The binder covers a patch of strands and loops on a Bacillales pullulanase, a surface that mixes hydrophobic and charged side chains. It is a helical minibinder of 83 residues.

Target, possibly a single domain of the enzyme: MLAISSYTVEQIRDPFGIIAGNRYEFMINLEIPEEDELYSENGVSVRAVVKEADGEVSIVTYDVMETTTQRILEFDLEDDEEEELAAFCKEHLPEG

Starting binder: GKEKAKRKAKELLRFLLEEGESRLSKMVSFIIIVIDEYWDDKDIIYKVIEEFRIGKREAPYISEKYVDEVEELFDEIEEELNQ

Modelled complex:
């Protein structure tokens, strides 16, 4: 269960018009309890790249990172957390 | 192969994010998408590399600090494509 405190989203433009579908970059700030192994005093964020095509949304890639330093953490989300991430991103896509 | 090229691209992305290079980070993010989704379509990968190089020449950026690192990534991608 992801505890999301805030987020930003930006469309990743295909500058060359080469690939199909839309891509978005989410920066998602998480609230992590101090007792959790993922905890960092610098904060924890997920950078997620999302593909949208024909109303379907999927995670292309993500990175778990420290919020203030942007240092990548070598941490994988559980399958149910990835599903949660995808659902959140689908609900919060920019309208245009 | 694909996984080595993707790993190199992710390493560069991490570095650019740590350095606060917003513009090149967005470009490398796009390149990772291309590697991940289009590896078996070499024409698309070569076209992306070509378009980046054209854009660099036609609109030379005075302050793009890590362009050489992006070129090194392209060299790695081309090498892995020829496996």
């Amino acid at each position: 269960m992801l505890a999301i405190s805030s987020y930003t989203v930006e469309q990743i433009r295909d500058p060359f018009g080469i690939i199909a579908g839309n891509r978005y970059e989410f920066m998602i700030n998480l609230e992590i309890p101090e007792e959790d192994e993922l905890y960092s005093e610098n904060g924890v964020s997920v950078r997620a790249v999302v593909k949208e095509a024909d109303g379907e949304v999927s995670i292309v890639t993500y990175d778990v990172m420290e919020t203030t330093t942007q240092r990548i953490l070598e941490f994988d989300l559980e399958d149910d957390e990835e599903e949660e991430l995808a659902a959140f991103c689908k609900e919060h896509l920019p309208e245009g | 192969g694909k996984e080595k090229a993707k790993r190199k691209a992710k390493e560069l992305l991490r570095f650019l994010l740590e350095e606060g290079e917003s513009r090149l980070s967005k470009m490398v993010s796009f390149i990772i998408i291309v590697i991940d989704e289009y590896w078996d379509d070499k024409d698309i990968i070569y076209k992306v590399i070509e378009e980046f190089r054209i854009g660099k020449r036609e609109a030379p950026y005075i302050s793009e600090k890590y362009v050489d690192e992006v070129e090194e990534l392209f060299d790695e991608i081309e090498e892995e494509l020829n496996q």

Every structure and binding change here comes from computation, and none has been checked by measurement. Each design is made from the running best and compared with it.

Problem: What does E37N do in the binder's second helix?

Solution: Predicted affinity decreases. Glu37 forms salt bridges with the target's Arg23 and Lys51, whereas the Asn37 design has no reliable pose. Asparagine probably lacks the reach and charge to replace them.

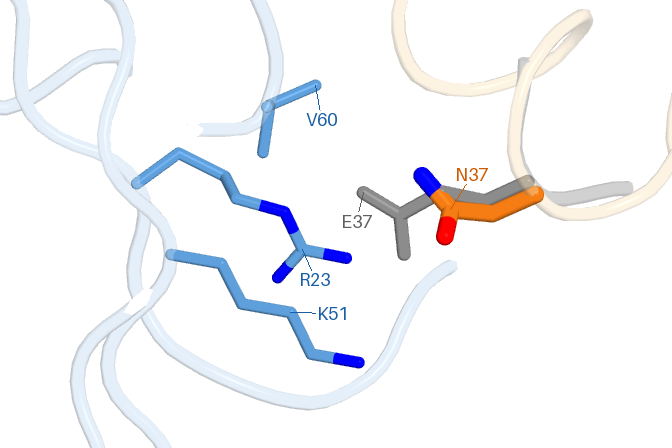
E37N laid onto the earlier pose, with the old side chain gray, the new orange, and target Arg23, Lys51 and Val60 blue. Throughout, dashed lines are the polar contacts of just the one model drawn; the discussion ignores those that don't recur across predictions.

Problem: How does the longer amide of E37Q fare?

Solution: Again predicted affinity decreases, and the placement is uncertain. Glutamine matches glutamate's length, which suggests that this binder depends on the charge facing target Arg23 and Lys51.

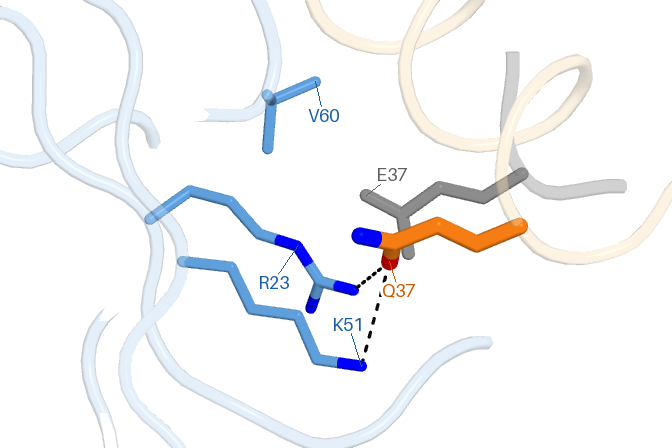
E37Q near target Arg23, Lys51 and Val60.

Problem: What follows from D36Y, next door?

Solution: Predicted affinity increases. Asp36 has no steady contact, but Tyr36 lies against target Val60 and Thr61 and hydrogen-bonds to Thr61, plausibly because it offers both a broad ring and a polar group. Binder Lys10 also gains a salt bridge to target Asp63. This becomes the running best.

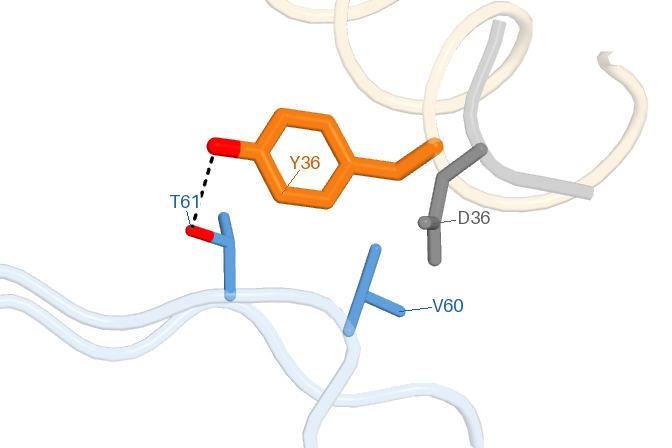
D36Y with target Val60 and Thr61.

Problem: What happens with K10I in the first helix?

Solution: Predicted affinity holds level. Position 10 trades its salt bridge with target Asp63 for packing against target Ile72. Binder Lys6 takes up Asp63 and Thr61, perhaps offsetting losses that include Tyr36's hydrogen bond. Lys10 stays.

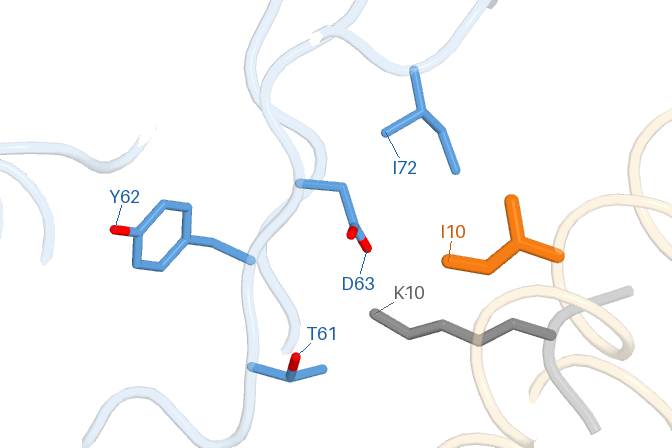
K10I with target Thr61, Tyr62, Asp63 and Ile72.

Problem: How does E37L/Y38M fare in the second helix?

Solution: Predicted affinity decreases sharply, with no dependable pose. In the running best, Glu37 pairs with target Arg23 and touches Val60, while Tyr38 rests on target Ile19. Leucine cannot pair with arginine, but the two swaps cannot be judged separately.

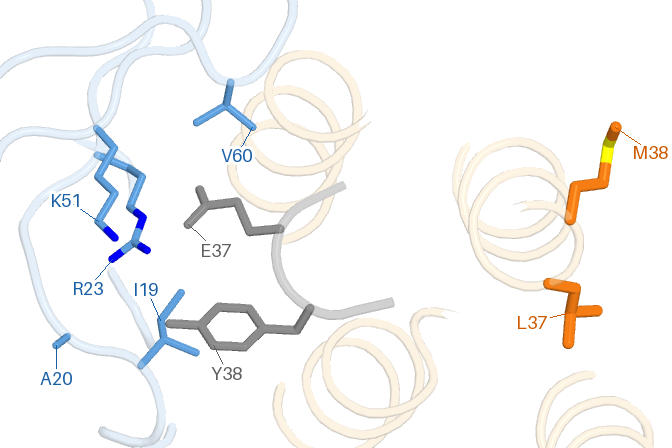
E37L/Y38M laid onto the earlier pose, near target Ile19, Arg23, Lys51 and Val60.

Problem: What does E37Q do with Tyr36 in place?

Solution: This time predicted affinity is about unchanged. Gln37 replaces the salt bridge to target Arg23 with a hydrogen bond and still touches Val60. The added hold from Tyr36 may make the charge dispensable. Glu37 is retained.

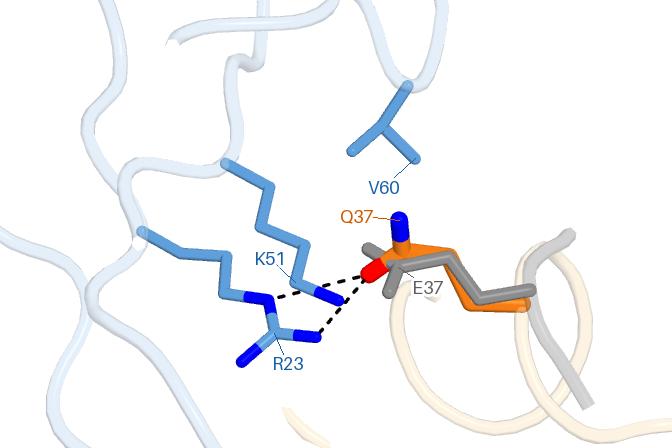
E37Q beside target Arg23, Lys51 and Val60.

Problem: What about a ring there, E37F?

Solution: A large decrease in predicted affinity follows, and the binder cannot be placed with confidence. Phenylalanine is bulky and offers target Arg23 neither a salt bridge nor a hydrogen bond, so this site seems to need a polar partner.

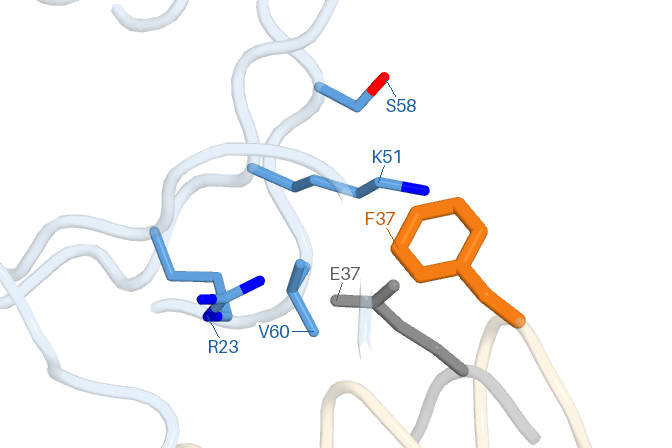
E37F near target Arg23, Lys51, Ser58 and Val60.

Problem: What does I33M do, one turn earlier in that helix?

Solution: It decreases predicted affinity and leaves the pose in doubt. Ile33 nestles against target Ile12, Arg23 and Val49, a site that may suit a compact, branched side chain better than long, flexible methionine.

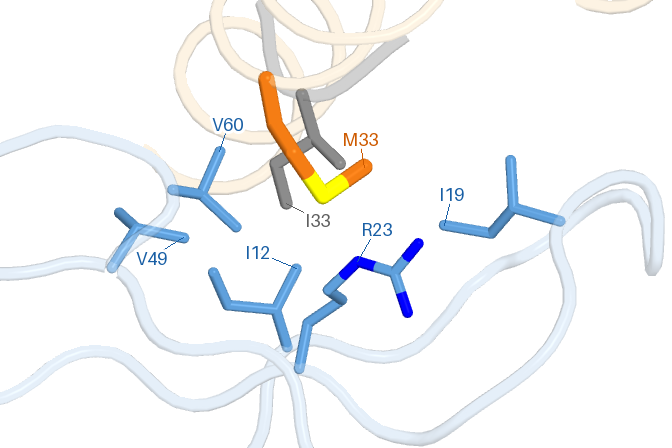
I33M among target Ile12, Arg23 and Val49.

Problem: How does E51D fare in the third helix?

Solution: Predicted affinity decreases steeply, and no trustworthy pose emerges. Glu51 leans on target Phe16. Aspartate keeps the charge but is shorter and less favorable in helices, either of which could matter.

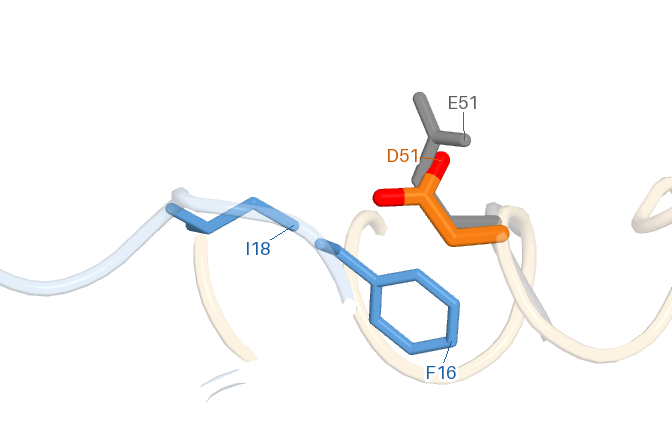
E51D laid onto the earlier pose, near target Phe16 and Ile18.

Problem: What comes of L13I/K47R, in the first and third helices?

Solution: Predicted affinity barely moves. Binder Ile13 meets target Arg47, which Leu13 only grazes, and the binder's new Arg47 lies on target Ile18 as its lysine does. Binder Lys10 and Lys26 add contacts, but these conservative swaps bring no clear benefit and are dropped.

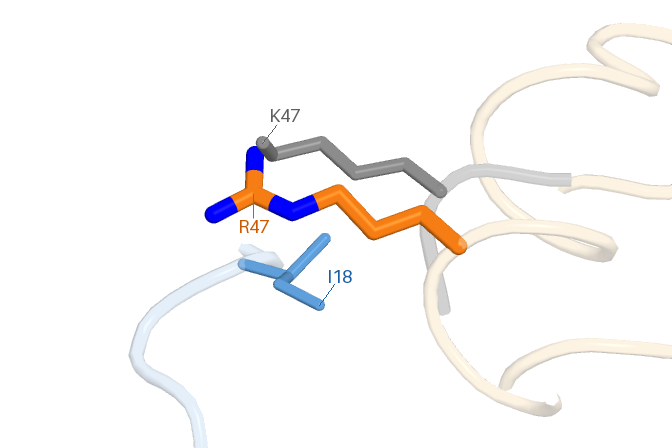
K47R beside target Ile18.

Problem: What does I33F do in the second helix?

Solution: Predicted affinity decreases greatly, without a credible pose. The ring is probably too large for the space isoleucine fills among target Ile12, Arg23 and Val49.

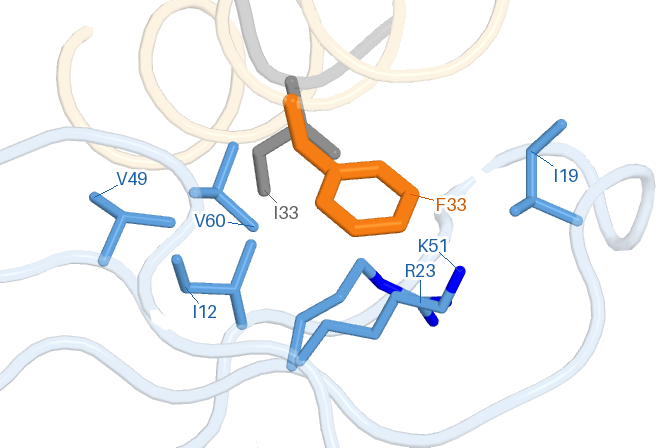
I33F among target Ile12, Arg23 and Val49.

Problem: And F30Q, in the same helix?

Solution: The swap decreases predicted affinity, and the binder's position becomes unclear. Phe30 covers Asp14, Pro15 and Ile19 in a target loop, where polar glutamine is likely a poor substitute for a flat hydrophobic face.

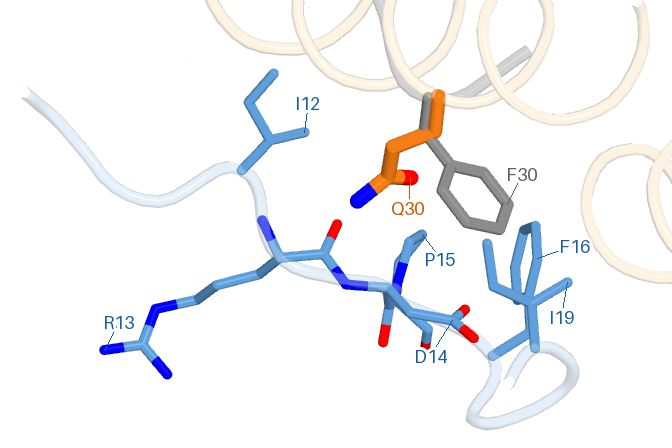
F30Q laid onto the earlier pose, near target Asp14, Pro15, Phe16 and Ile19.

Problem: How does the smaller side chain of I33V fare?

Solution: Predicted affinity stays much the same. Val33 still touches target Arg23, though it loses Ile12 and Val49. The site appears to tolerate a smaller branched residue better than a longer or bulkier one. Ile33 remains.

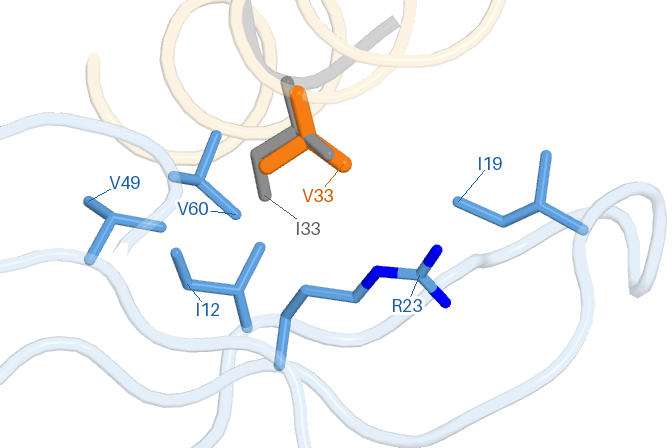
I33V with target Ile12, Arg23 and Val49.

Problem: What results from L17R/G55R, in the first and third helices?

Solution: Predicted affinity increases greatly. Neither Leu17 nor Gly55 has a steady contact. Arg17 forms a salt bridge with target Glu25, despite the like charge of target Arg47 nearby. Arg55 hydrogen-bonds to the backbone of target Pro15 and lies against Phe16. Elsewhere, binder Lys26 loses its salt bridge to target Glu10. Arginine's reach may help at both sites, but neither swap is tested alone. This is the new running best.

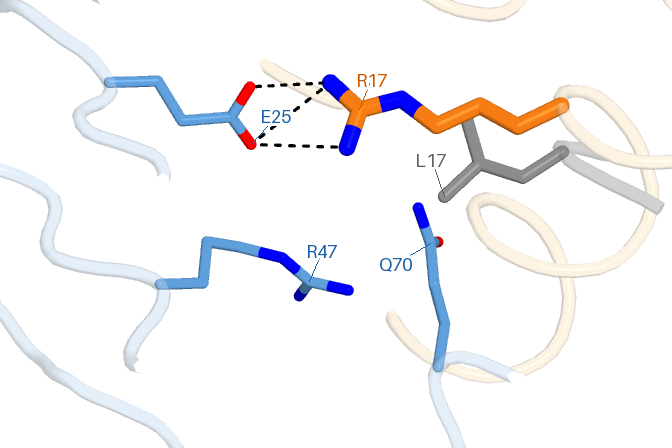
L17R with target Glu25, Arg47 and Gln70.

Problem: What does another arginine, Y38R, do in the second helix?

Solution: Predicted affinity decreases. Tyr38 rests on target Ile19, which Arg38 hardly reaches. That hydrophobic side chain presumably prefers a ring to a charged neighbor.

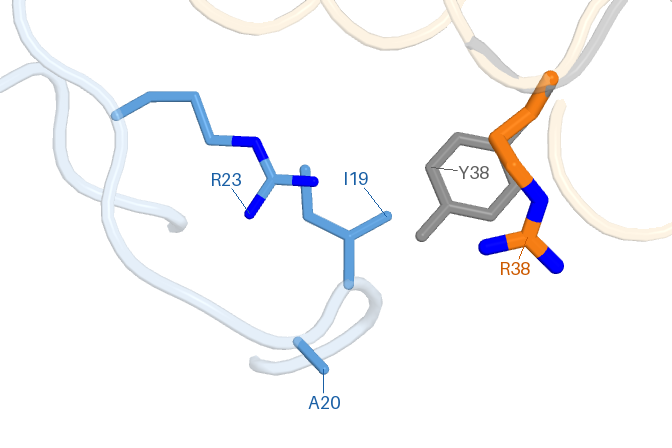
Y38R near target Ile19, Ala20 and Arg23.

Problem: How does the larger ring of F30W fare?

Solution: The result is a decrease in predicted affinity. Trp30 keeps phenylalanine's contacts with target Asp14, Pro15, Phe16 and Ile19 and adds Ile12 and Ile18, but binder Val48 loses target Phe16. The extra bulk may disturb neighboring packing.

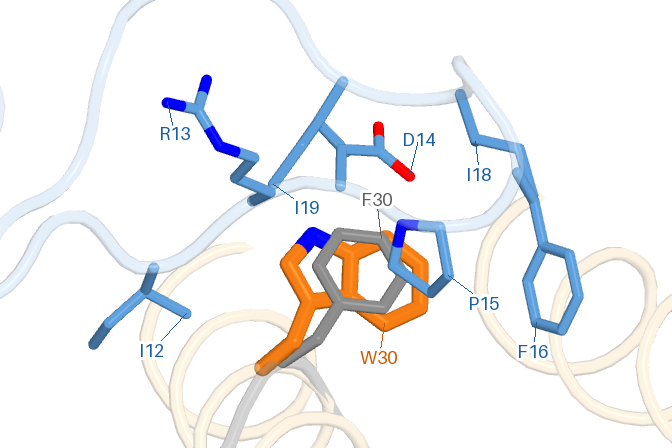
F30W with target Ile12, Asp14, Pro15, Phe16, Ile18 and Ile19.

Problem: What happens with F52L in the third helix?

Solution: Predicted affinity decreases sharply. Leu52 presses on target Phe16, which Phe52 only brushes here. However, binder Met27 loses target Pro15 and Phe16, and binder Val48 shifts from Phe16 to Ile18. Phe52 may therefore help position its neighbors.

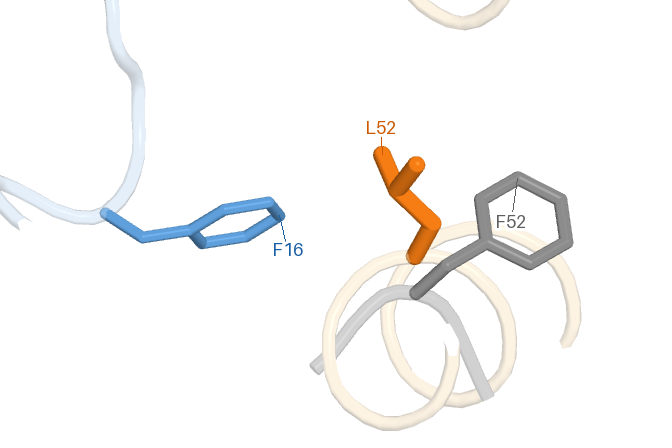
F52L beside target Phe16.

Problem: What about E51D/F52H, in the same helix?

Solution: Together they decrease predicted affinity. Asp51 keeps glutamate's contact with target Phe16 and His52 gains a firmer one, while binder Phe30 loses its own. The contacts do not settle which swap is responsible, or why the drop is milder than with E51D alone in the earlier binder.

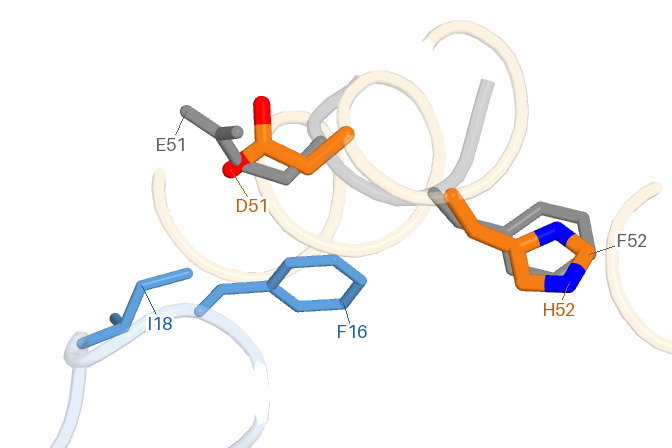
E51D/F52H near target Phe16 and Ile18.

Problem: What does S29L do in the second helix?

Solution: Predicted affinity increases. Ser29 touches target Ile12, and Leu29 extends that packing to Glu25, probably filling space that serine leaves open. Binder Lys10 gains a hydrogen bond to target Thr61, and Glu37 regains its salt bridge to target Lys51. The swap is kept.

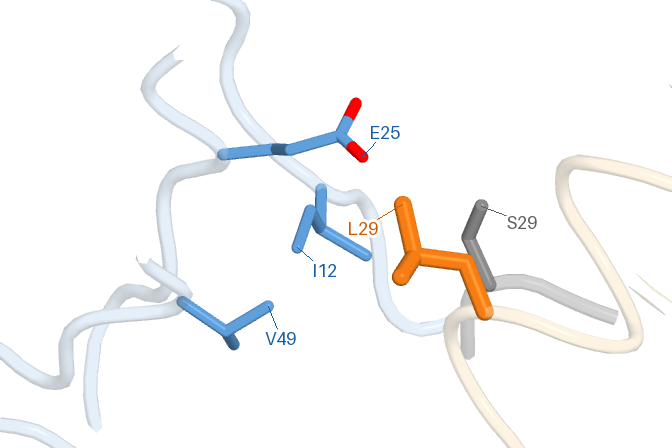
S29L with target Ile12, Glu25 and Val49.

The best design overall carries L17R/S29L/D36Y/G55R. It has a confidently modelled interface and a predicted affinity far above that of the start.

Final binder: GKEKAKRKAKELLRFLREEGESRLSKMVLFIIIVIYEYWDDKDIIYKVIEEFRIRKREAPYISEKYVDEVEELFDEIEEELNQ

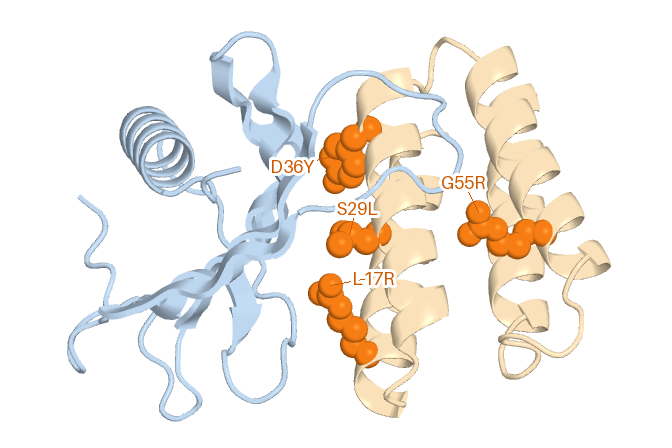
The final complex, with the target pale blue, the binder pale orange and the changed side chains as orange spheres.

For this target, the predictions favor close-fitting cover of its loop from Ile12 to Ile19. Binder Phe30 sits centrally, supported by Met27, Tyr38, Val48 and Glu51, with Phe52 apparently helping indirectly. Target Ile12 is best met by leucine at binder position 29 and a compact, branched residue at 33, though valine serves without touching it.

Along the target's strands, the predictions favor tyrosine at binder position 36 against Val60 and Thr61, and glutamate at 37 facing Arg23 and Lys51, with glutamine tolerated once Tyr36 is present. Arginines at 17 and 55, favored as a pair, reach target Glu25 and the Pro15 backbone.

The swaps to avoid, on these predictions, are longer or bulkier residues at 33, short or hydrophobic ones at 37, glutamine or tryptophan at 30, arginine at 38, aspartate at 51 and leucine at 52. Added contacts seem to help only when the surrounding fit is largely preserved.